# Side-chain swaps in an antibody Fv designed against a streptococcal YhcH/YjgK/YiaL protein

The target is a YhcH/YjgK/YiaL family protein from Streptococcus.

Target sequence: MEFYPSIDHANKHVLLDLIKPILADLDLLNLETGMHPVNDDLYFNVIQYESTIEDQRVWESHRREYDVHYIISGEERIYHNFLNQMSLGNYDTESDWQEMTGQKASELVLLPGNVLIFDKEDAHKTGLKVTDSVMIKKIVFKIAM

Starting Fv: VH: EVKLLESGPGLVAPSESLSITCTISGFPITIVAVSWIRQPPGKGLEWLGVIRLLEIKYFNSLFKSRLSITRDNSKSQVFLEMDSLQTDDTAMYYCAKINRFRVLDYWGQGTSVTVSS VL: EIVMTQSPKFMSTSIGDRVNITCKATQNIYKELTWYQQKPGQSPQALIFLASKRNTGVPARFTGSGSGTDFTLTINNVKSEDLADYFCLQGSSDVQTFGSGTKLEIK

Here is the predicted structure of the unmutated complex.
Amino acid sequence: MEFYPSIDHANKHVLLDLIKPILADLDLLNLETGMHPVNDDLYFNVIQYESTIEDQRVWESHRREYDVHYIISGEERIYHNFLNQMSLGNYDTESDWQEMTGQKASELVLLPGNVLIFDKEDAHKTGLKVTDSVMIKKIVFKIAM
Amino acid sequence: EVKLLESGPGLVAPSESLSITCTISGFPITIVAVSWIRQPPGKGLEWLGVIRLLEIKYFNSLFKSRLSITRDNSKSQVFLEMDSLQTDDTAMYYCAKINRFRVLDYWGQGTSVTVSS
Amino acid sequence: EIVMTQSPKFMSTSIGDRVNITCKATQNIYKELTWYQQKPGQSPQALIFLASKRNTGVPARFTGSGSGTDFTLTINNVKSEDLADYFCLQGSSDVQTFGSGTKLEIK
């Protein structure tokens, strides 16, 4: 797991170098929700939802893709643990979505412009409120491992 | 269009080393994952190994002690090195691009390697 | 490493027939299986991915099924251009493994 205050913070990071020019070309305020393909190995999802309590969110990880989270607006609390500390549930092969149960080892609060990277060892629970429920708009880049 | 092309020595003496170059075009070398596969004459496909983003590498355990896979982004090239060749290492050698579903979706034409004295 | 047992090794068939080729994995690979076709003198090409999804340009007579450990490639209404070797490849492990292959001949 890697957490950066902005896309410009990490120098010579392979994953950030891939997404930085894409972010620079986007009209973030008017960006439509849904899947946006870039090439065979890179796409991004534009997601908008209200943050909620942890009992209404599911622990997840991905086996084939890196996640790079970029907050456009709102604020989001995210729980993290290492995959080997979790009890694995079902795996949806098509969406590359592994659900699980377990306890957090750490948590982060993401603010607009923050960047959070997950690899296949990073179990995460997203969409959590910080104080009050707010509307979150974010980009999740999916980069083939 | 994505293209891969293997270039190898053709003939190698027993106990010598093999070096094959895979040249990639039509896709950014910095994000491409490349796998190596071989096919002995009249036989099936053998998966040898892969180089992924962040220099992450995996190898078939039968070959791991003899294999090296490296990348030169400035030349858009990936290299396969294999040590201590024997006659049963005679095969067609392929490089292939791996997509996000772990599918080998683009293959080179292959390069034939014969191990003989 | 995951062993893929593919059968039959060899099959002779007639145009218009239905052909089944099977792969069995030594452990659960979910739906992370790809079928490849290799025509004589050519590099392999992906036919079916995620066990059942046809790759771009693949005729509908090719279908894939299965999940977990048991997988089948079905060729309906076999045509002369289907003369090839067929291979499964598991993508569940970071070290991928092929099935041993099936040679399909047309009578």
């Amino acid at each position: 797991m890697e957490f950066y205050p902005s896309i410009d913070h990490a120098n010579k990071h392979v994953l950030l170098d891939l997404i930085k020019p894409i972010l620079a070309d986007l009209d973030l305020l008017n960006l439509e929700t849904g899947m946006h393909p870039v090439n065979d190995d890179l796409y991004f999802n534009v997601i908008q939802y209200e943050s909620t309590i942890e009992d209404q969110r599911v622990w997840e990880s991905h086996r084939r893709e890196y996640d790079v989270h970029y907050i456009i607006s709102g604020e989001e609390r995210i729980y993290h643990n290492f995959l080997n500390q979790m009890s694995l549930g079902n795996y949806d092969t098509e969406s590359d979505w592994q659900e699980m149960t377990g306890q957090k080892a750490s948590e982060l609060v993401l603010l607009p412009g923050n960047v959070l990277i997950f690899d296949k060892e990073d179990a995460h629970k997203t969409g959590l409120k910080v104080t009050d429920s707010v509307m979150i708009k974010k980009i999740v880049f999916k980069i083939a491992m | 269009e994505v293209k891969l092309l293997e270039s190898g020595p053709g003939l190698v003496a027993p106990s010598e080393s093999l070096s094959i170059t895979c040249t990639i075009s039509g896709f950014p070398i910095t994000i491409v994952a490349v796998s190596w596969i071989r096919q002995p004459p009249g036989k099936g496909l053998e998966w040898l190994g892969v180089i992924r983003l962040l220099e992450i590498k995996y190898f078939n355990s039968l070959f791991k002690s003899r294999l090296s896979i490296t990348r030169d982004n400035s030349k858009s090239q990936v290299f396969l090195e294999m040590d201590s060749l024997q006659t049963d290492d005679t095969a067609m050698y392929y490089c292939a691009k791996i997509n996000r579903f772990r599918v080998l979706d683009y293959w080179g034409q292959g390069t034939s390697v014969t191990v003989s004295s | 490493e995951i062993v893929m047992t593919q059968s039959p090794k060899f099959m002779s068939t007639s145009i218009g027939d239905r052909v089944n080729i099977t792969c069995k994995a030594t452990q659960n690979i979910y739906k992370e299986l790809t079928w490849y076709q290799q025509k004589p003198g050519q590099s392999p090409q992906a036919l079916i991915f995620l066990a059942s999804k046809r790759n771009t340009g693949v005729p509908a007579r090719f279908t894939g099924s299965g999940s977990g450990t048991d997988f089948t490639l079905t060729i309906n209404n076999v045509k002369s251009e289907d003369l090839a070797d067929y291979f499964c490849l598991q993508g569940s492990s970071d070290v991928q493994t092929f099935g041993s292959g099936t040679k399909l001949e047309i009578k």

All structures and binding outcomes described here are computed predictions, not measurements.

## CDR-H3 and the light-chain loops

The first variant swaps R to A at position H:100, F to Y at H:101, L to D at L:50 and K to L at L:53 (H: and L: mark the Fv's heavy and light chains, target residues have no prefix, and each chain is numbered sequentially). In predicted binding, it is far inferior to its parent, the starting design. H:A100 cannot keep the arginine's salt bridge to E65 or its packing against Y43 and A144. The light-chain swaps give up their contacts with E94, including another salt bridge, although H:D50 hydrogen-bonds to T93. Losses on either chain could be responsible.

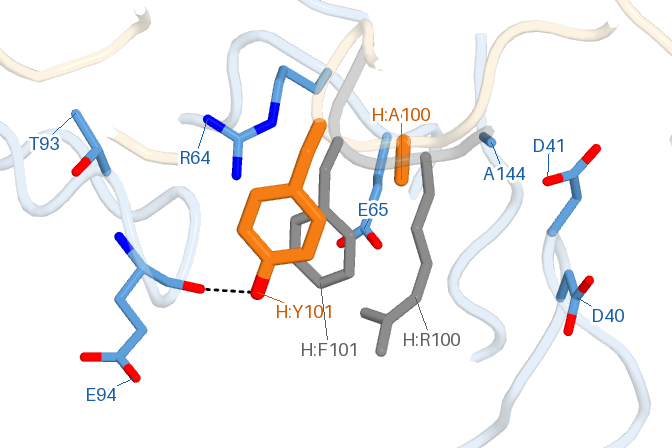
R to A at H:100 and F to Y at H:101 near R64, E65 and E94, with old side chains gray, new ones orange and target residues blue. Here and below, any dashes link polar atoms that lie close in one sampled model; the text counts only contacts that most of the models share.

The predicted affinity conferred by K to R at position H:97, I to T at H:98, E to Y at L:32 and L to V at L:50 trails the parent's by a wide margin. In the parent, H:K97 forms a salt bridge with D41, and L:E32 forms one with R64. The variant cannot be placed reliably on the target, so there are no new contacts to explain the drop.

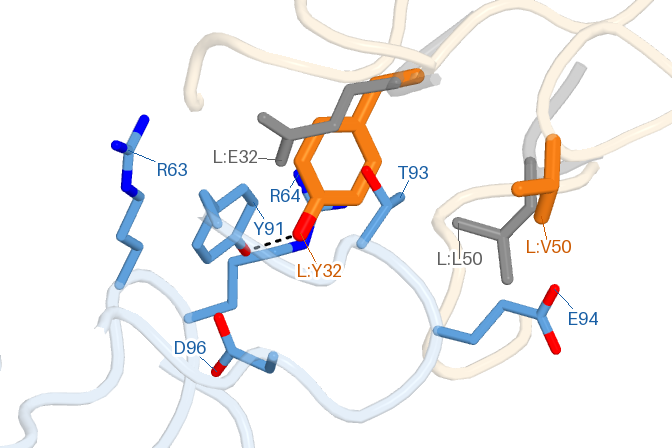
E to Y at L:32 and L to V at L:50, with R64, T93 and E94.

## CDR-H1 and the surrounding loops

With F to Y at position H:27, modelled binding improves, and this variant becomes the parent. The phenylalanine only rests against N39 and D41. Tyrosine keeps that packing, extends it to D40, and hydrogen-bonds to N39 and D41. Its hydroxyl probably suits this polar, acidic patch better than a bare ring does.

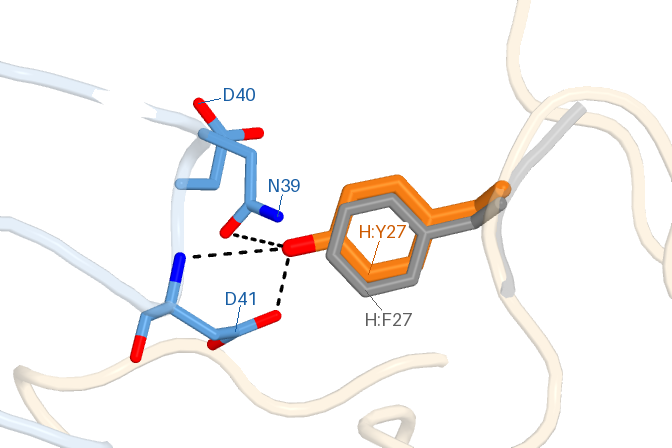
F to Y at H:27, with N39, D40 and D41.

When introduced into this parent, N to T at position H:99 is predicted to impair binding. Both residues only graze D41, and the one contact gained is between H:L53 and L18, so the contacts leave the loss unexplained.

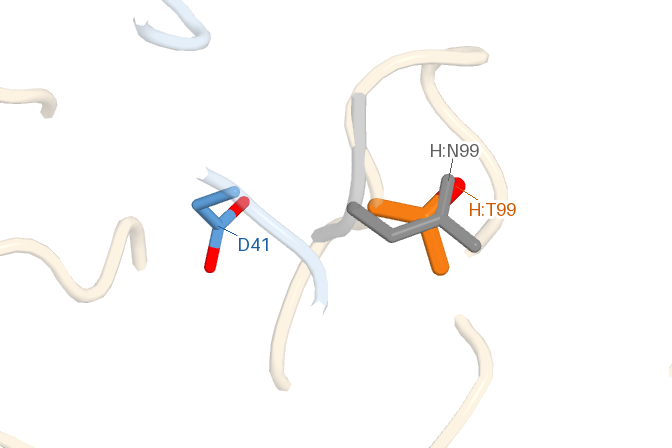
N to T at H:99, with D41.

Modelling of L to V at position H:53, F to L at H:101, R to Y at H:102 and D to P at H:105 indicates impaired binding. H:V53 gains a main-chain hydrogen bond with M145, but H:R52 loses its own bond to that residue. H:Y102 lacks the arginine's bond to the R63 backbone, and H:R100 leaves Y43. These losses may outweigh new light-chain contacts with R64 and T93.

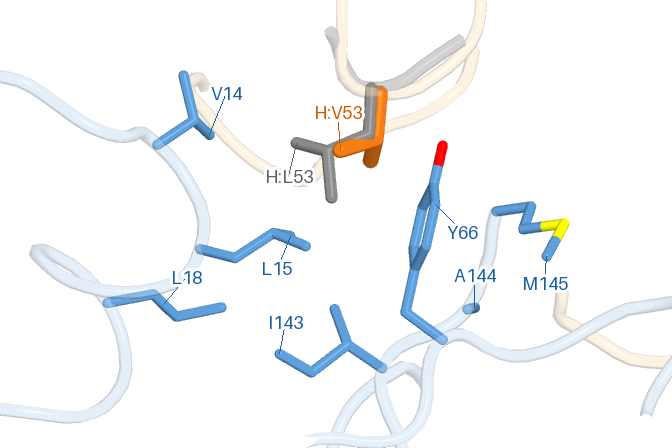
L to V at H:53, with L18, Y66 and M145.

In terms of binding, D to E at position H:105 with Y to K at L:30 is expected to make the Fv inferior to the parent. Glutamate leaves a negative charge near D40. The lysine still lies against Y91, but L:K31 loses its packing with T93 and L:S92 its hydrogen bond to R63, suggesting a looser light-chain fit.

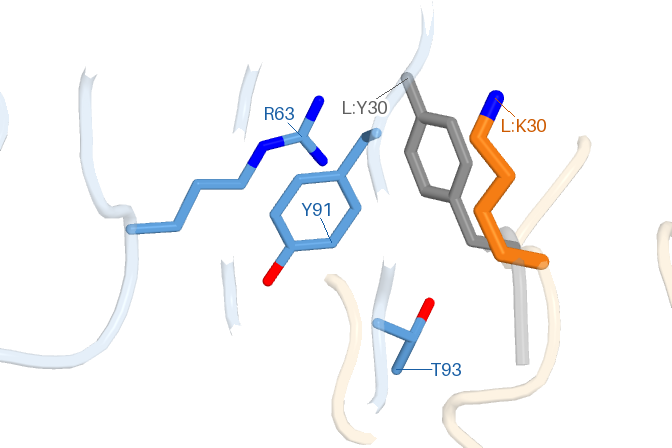
Y to K at L:30, with R63, Y91 and T93.

The computed affinity conferred by I to Y at position H:31 and L to I at H:53 exceeds the parent's, and both swaps are carried forward. H:Y31 keeps contact with L18, D41 and L42 and trades I143 for N39, a mixed surface suited to a ring with a polar tip. Where leucine made only glancing contacts, H:I53 packs against Y66 and forms a main-chain hydrogen bond with M145. H:Y27 and H:R52 lose bonds to the target backbone, apparently an affordable cost. Neither swap can be credited alone.

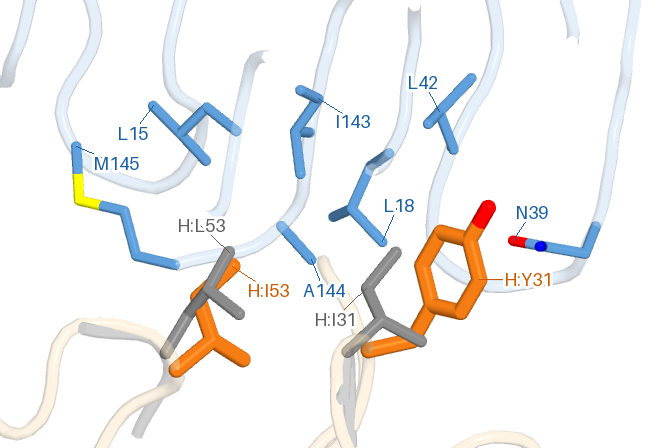
I to Y at H:31 and L to I at H:53, with L18, N39, L42 and M145.

## Across the heavy-chain face

With Y to H at position H:27, T to L at H:30, R to N at H:100 and R to Q at H:102, predicted binding deteriorates sharply. H:H27 bonds to D41 but no longer meets N39. H:N100 replaces the E65 salt bridge with a hydrogen bond and packs against A144 instead of Y43, while H:Q102 drops the bond to the R63 backbone. The damage may be cumulative.

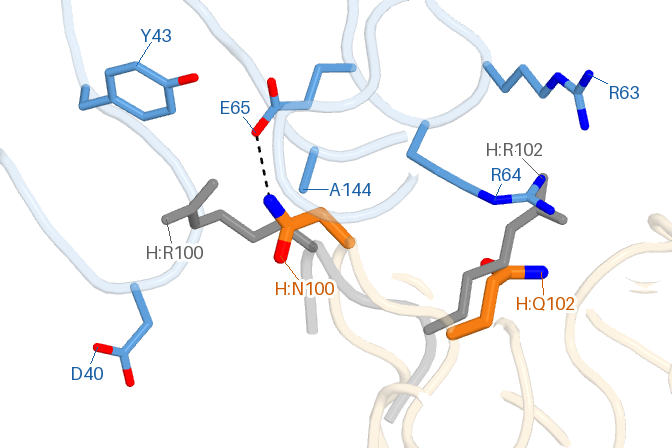
R to N at H:100 and R to Q at H:102, with Y43, R63, R64 and E65.

When introduced together, I to R at position H:56 and Y to G at H:106 have essentially no effect on predicted binding, and the parent is retained. The isoleucine scarcely reaches Y66, whereas arginine forms salt bridges with D119 and E121 and lies along K120. Glycine removes a faint contact with D40. The new ion pairs may add little, or be offset as H:Y27 loses packing with N39 and L:Y30 with R63.

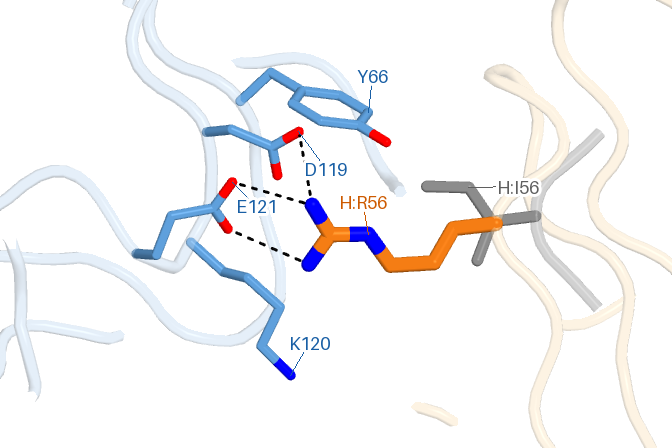
I to R at H:56, with D119, K120 and E121.

For T to M at position H:30, L to F at H:54, R to I at H:100 and Y to M at L:30, the prediction is greatly impaired binding. H:F54 covers the same residues as leucine, and H:M30 stays peripheral. H:I100 puts a nonpolar group against E65 in place of a salt bridge, and L:M30 loses R63. The bonds from H:I53 to M145 and from H:R102 to R63 also disappear, so several causes are plausible.

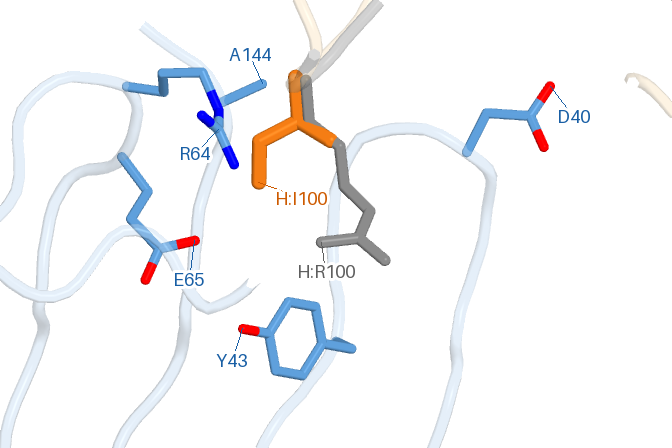
R to I at H:100, with R64, E65 and A144.

On its own, Y to D at position H:31 is expected to make the Fv an inferior binder to the parent. Aspartate abandons L18, N39, D41 and L42 for V14, and H:I53 loses its main-chain bond to M145. A short acid is probably a poor match for a partly hydrophobic site that already contains D41.

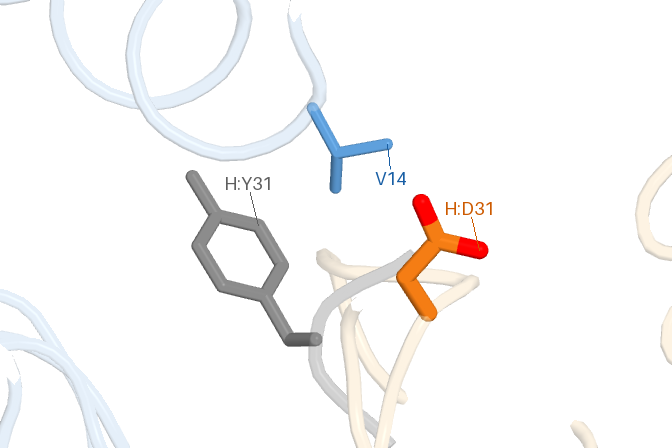
Y to D at H:31 beside V14, with the old binder laid onto the new pose.

The modelled affinity conferred by R to K at position H:100 roughly equals the parent's, and the swap is not kept. Lysine preserves the main-chain hydrogen bond to R64 but loses the Y43 packing and the E65 salt bridge. That bridge therefore appears dispensable.

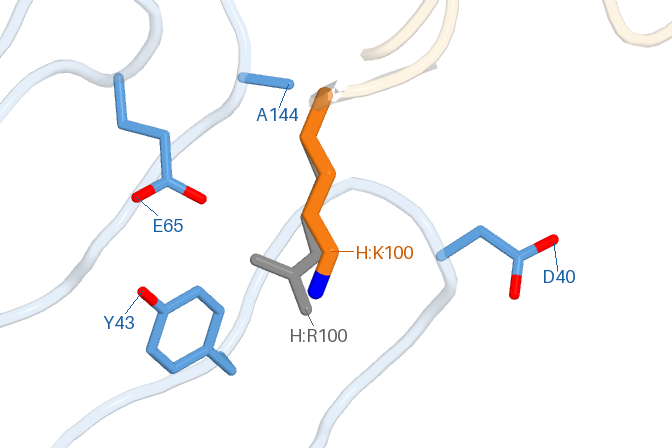
R to K at H:100, with Y43, E65 and A144.

With Y to F at position H:27, I to V at H:29, Y to I at H:31 and A to G at H:33, computed binding deteriorates. H:F27 cannot hydrogen-bond to N39 and D41, and H:I31 retains only L18. The other swapped positions have little or no target contact, so losing the tyrosines is the likelier cause, though an effect on loop shape is possible.

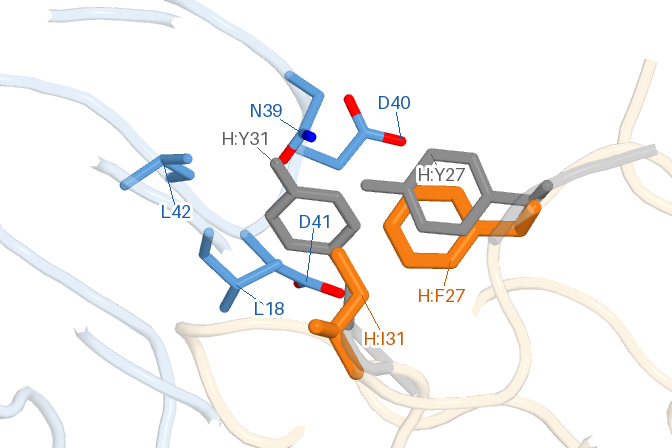
Y to F at H:27 and Y to I at H:31, with L18, N39, D41 and L42.

## Around the target's R64 and D41 loops

When introduced into the parent, T to E at position H:30, D to N at H:105, E to L at L:32 and S to F at L:92 are predicted to improve binding, and all are carried forward. L:L32 exchanges the salt bridge with R64 for packing against it, while keeping T93. L:F92 lies against R63, where serine had no lasting contact. Arginine's aliphatic stem and flat head can both accept nonpolar partners, which may explain the gain. H:E30 and H:N105 make little or no contact, but their contribution cannot be excluded.

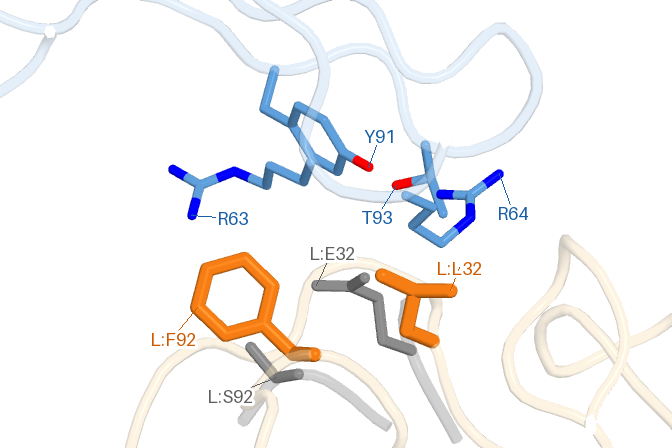
E to L at L:32 and S to F at L:92, with R63, R64 and T93.

Modelling of R to W at position H:100 indicates essentially unaltered binding, so arginine stays. Tryptophan forfeits the E65 salt bridge but keeps the main-chain bond to R64, bonds to the D40 backbone, and spreads over D41, Y43, E65, K142, I143 and A144. Broad packing seems able to stand in for charge here.

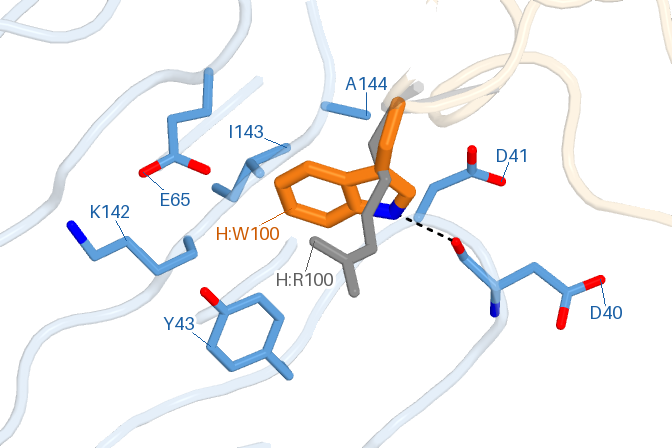
R to W at H:100, with D40, Y43, E65 and A144.

In predicted binding, Y to F at position H:27 with R to K at H:102 makes the Fv inferior to the parent. H:F27 loses the hydrogen bonds to N39 and D41, and nearby H:Y31 slips from N39, D41 and L42 toward V14. H:K102 loses the bond to the R63 backbone and only brushes R64. The result agrees with the earlier single swap at H:27, although the lysine may also contribute.

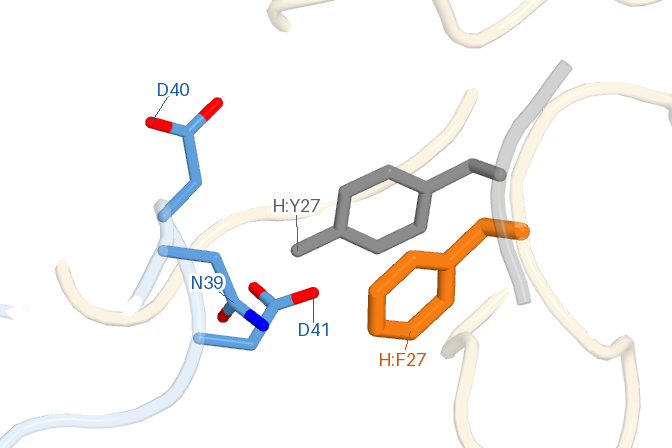
Y to F at H:27, with N39, D40 and D41.

## The interface as a whole

The best design carries H:Y27, H:E30, H:Y31, H:I53, H:N105, L:L32 and L:F92. Its interface is modelled with confidence, and its predicted binding is far better than that of the starting Fv.

Final Fv: VH: EVKLLESGPGLVAPSESLSITCTISGYPIEYVAVSWIRQPPGKGLEWLGVIRILEIKYFNSLFKSRLSITRDNSKSQVFLEMDSLQTDDTAMYYCAKINRFRVLNYWGQGTSVTVSS VL: EIVMTQSPKFMSTSIGDRVNITCKATQNIYKLLTWYQQKPGQSPQALIFLASKRNTGVPARFTGSGSGTDFTLTINNVKSEDLADYFCLQGFSDVQTFGSGTKLEIK

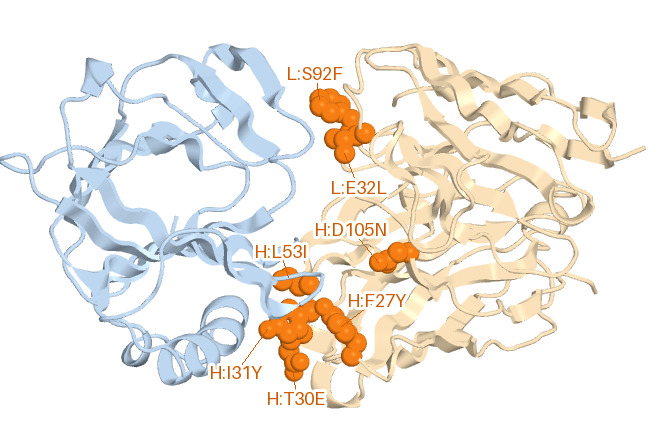
The whole final complex, with the target pale blue, the binder pale orange and side chains that differ from the start as orange spheres.

The predictions favor a hydrogen-bonding aromatic against N39 and D41, and tyrosine at H:27 is the only gain traced to a single swap. They also favor tyrosine at H:31, spanning L18, N39, D41 and L42, together with isoleucine at H:53 against Y66 and M145. On the light chain, they point to nonpolar packing against R64 and R63, from leucine at L:32 and phenylalanine at L:92, though these arrive in a group of swaps.

At H:100, a long or large side chain appears to matter more than a salt bridge. Arginine, lysine and tryptophan fare alike, while alanine, asparagine and isoleucine occur only in combined variants with much weaker predicted binding. The favored design also retains H:R102 against R63 and R64, H:L54 against V14, L15 and Y66, and salt bridges from H:K97 to D41, L:K53 to E94 and L:D94 to K120, none of them tested alone.

The predictions argue against removing the hydroxyl at H:27, placing aspartate at H:31 or threonine at H:99, and, less certainly, shortening H:100 or replacing H:R102.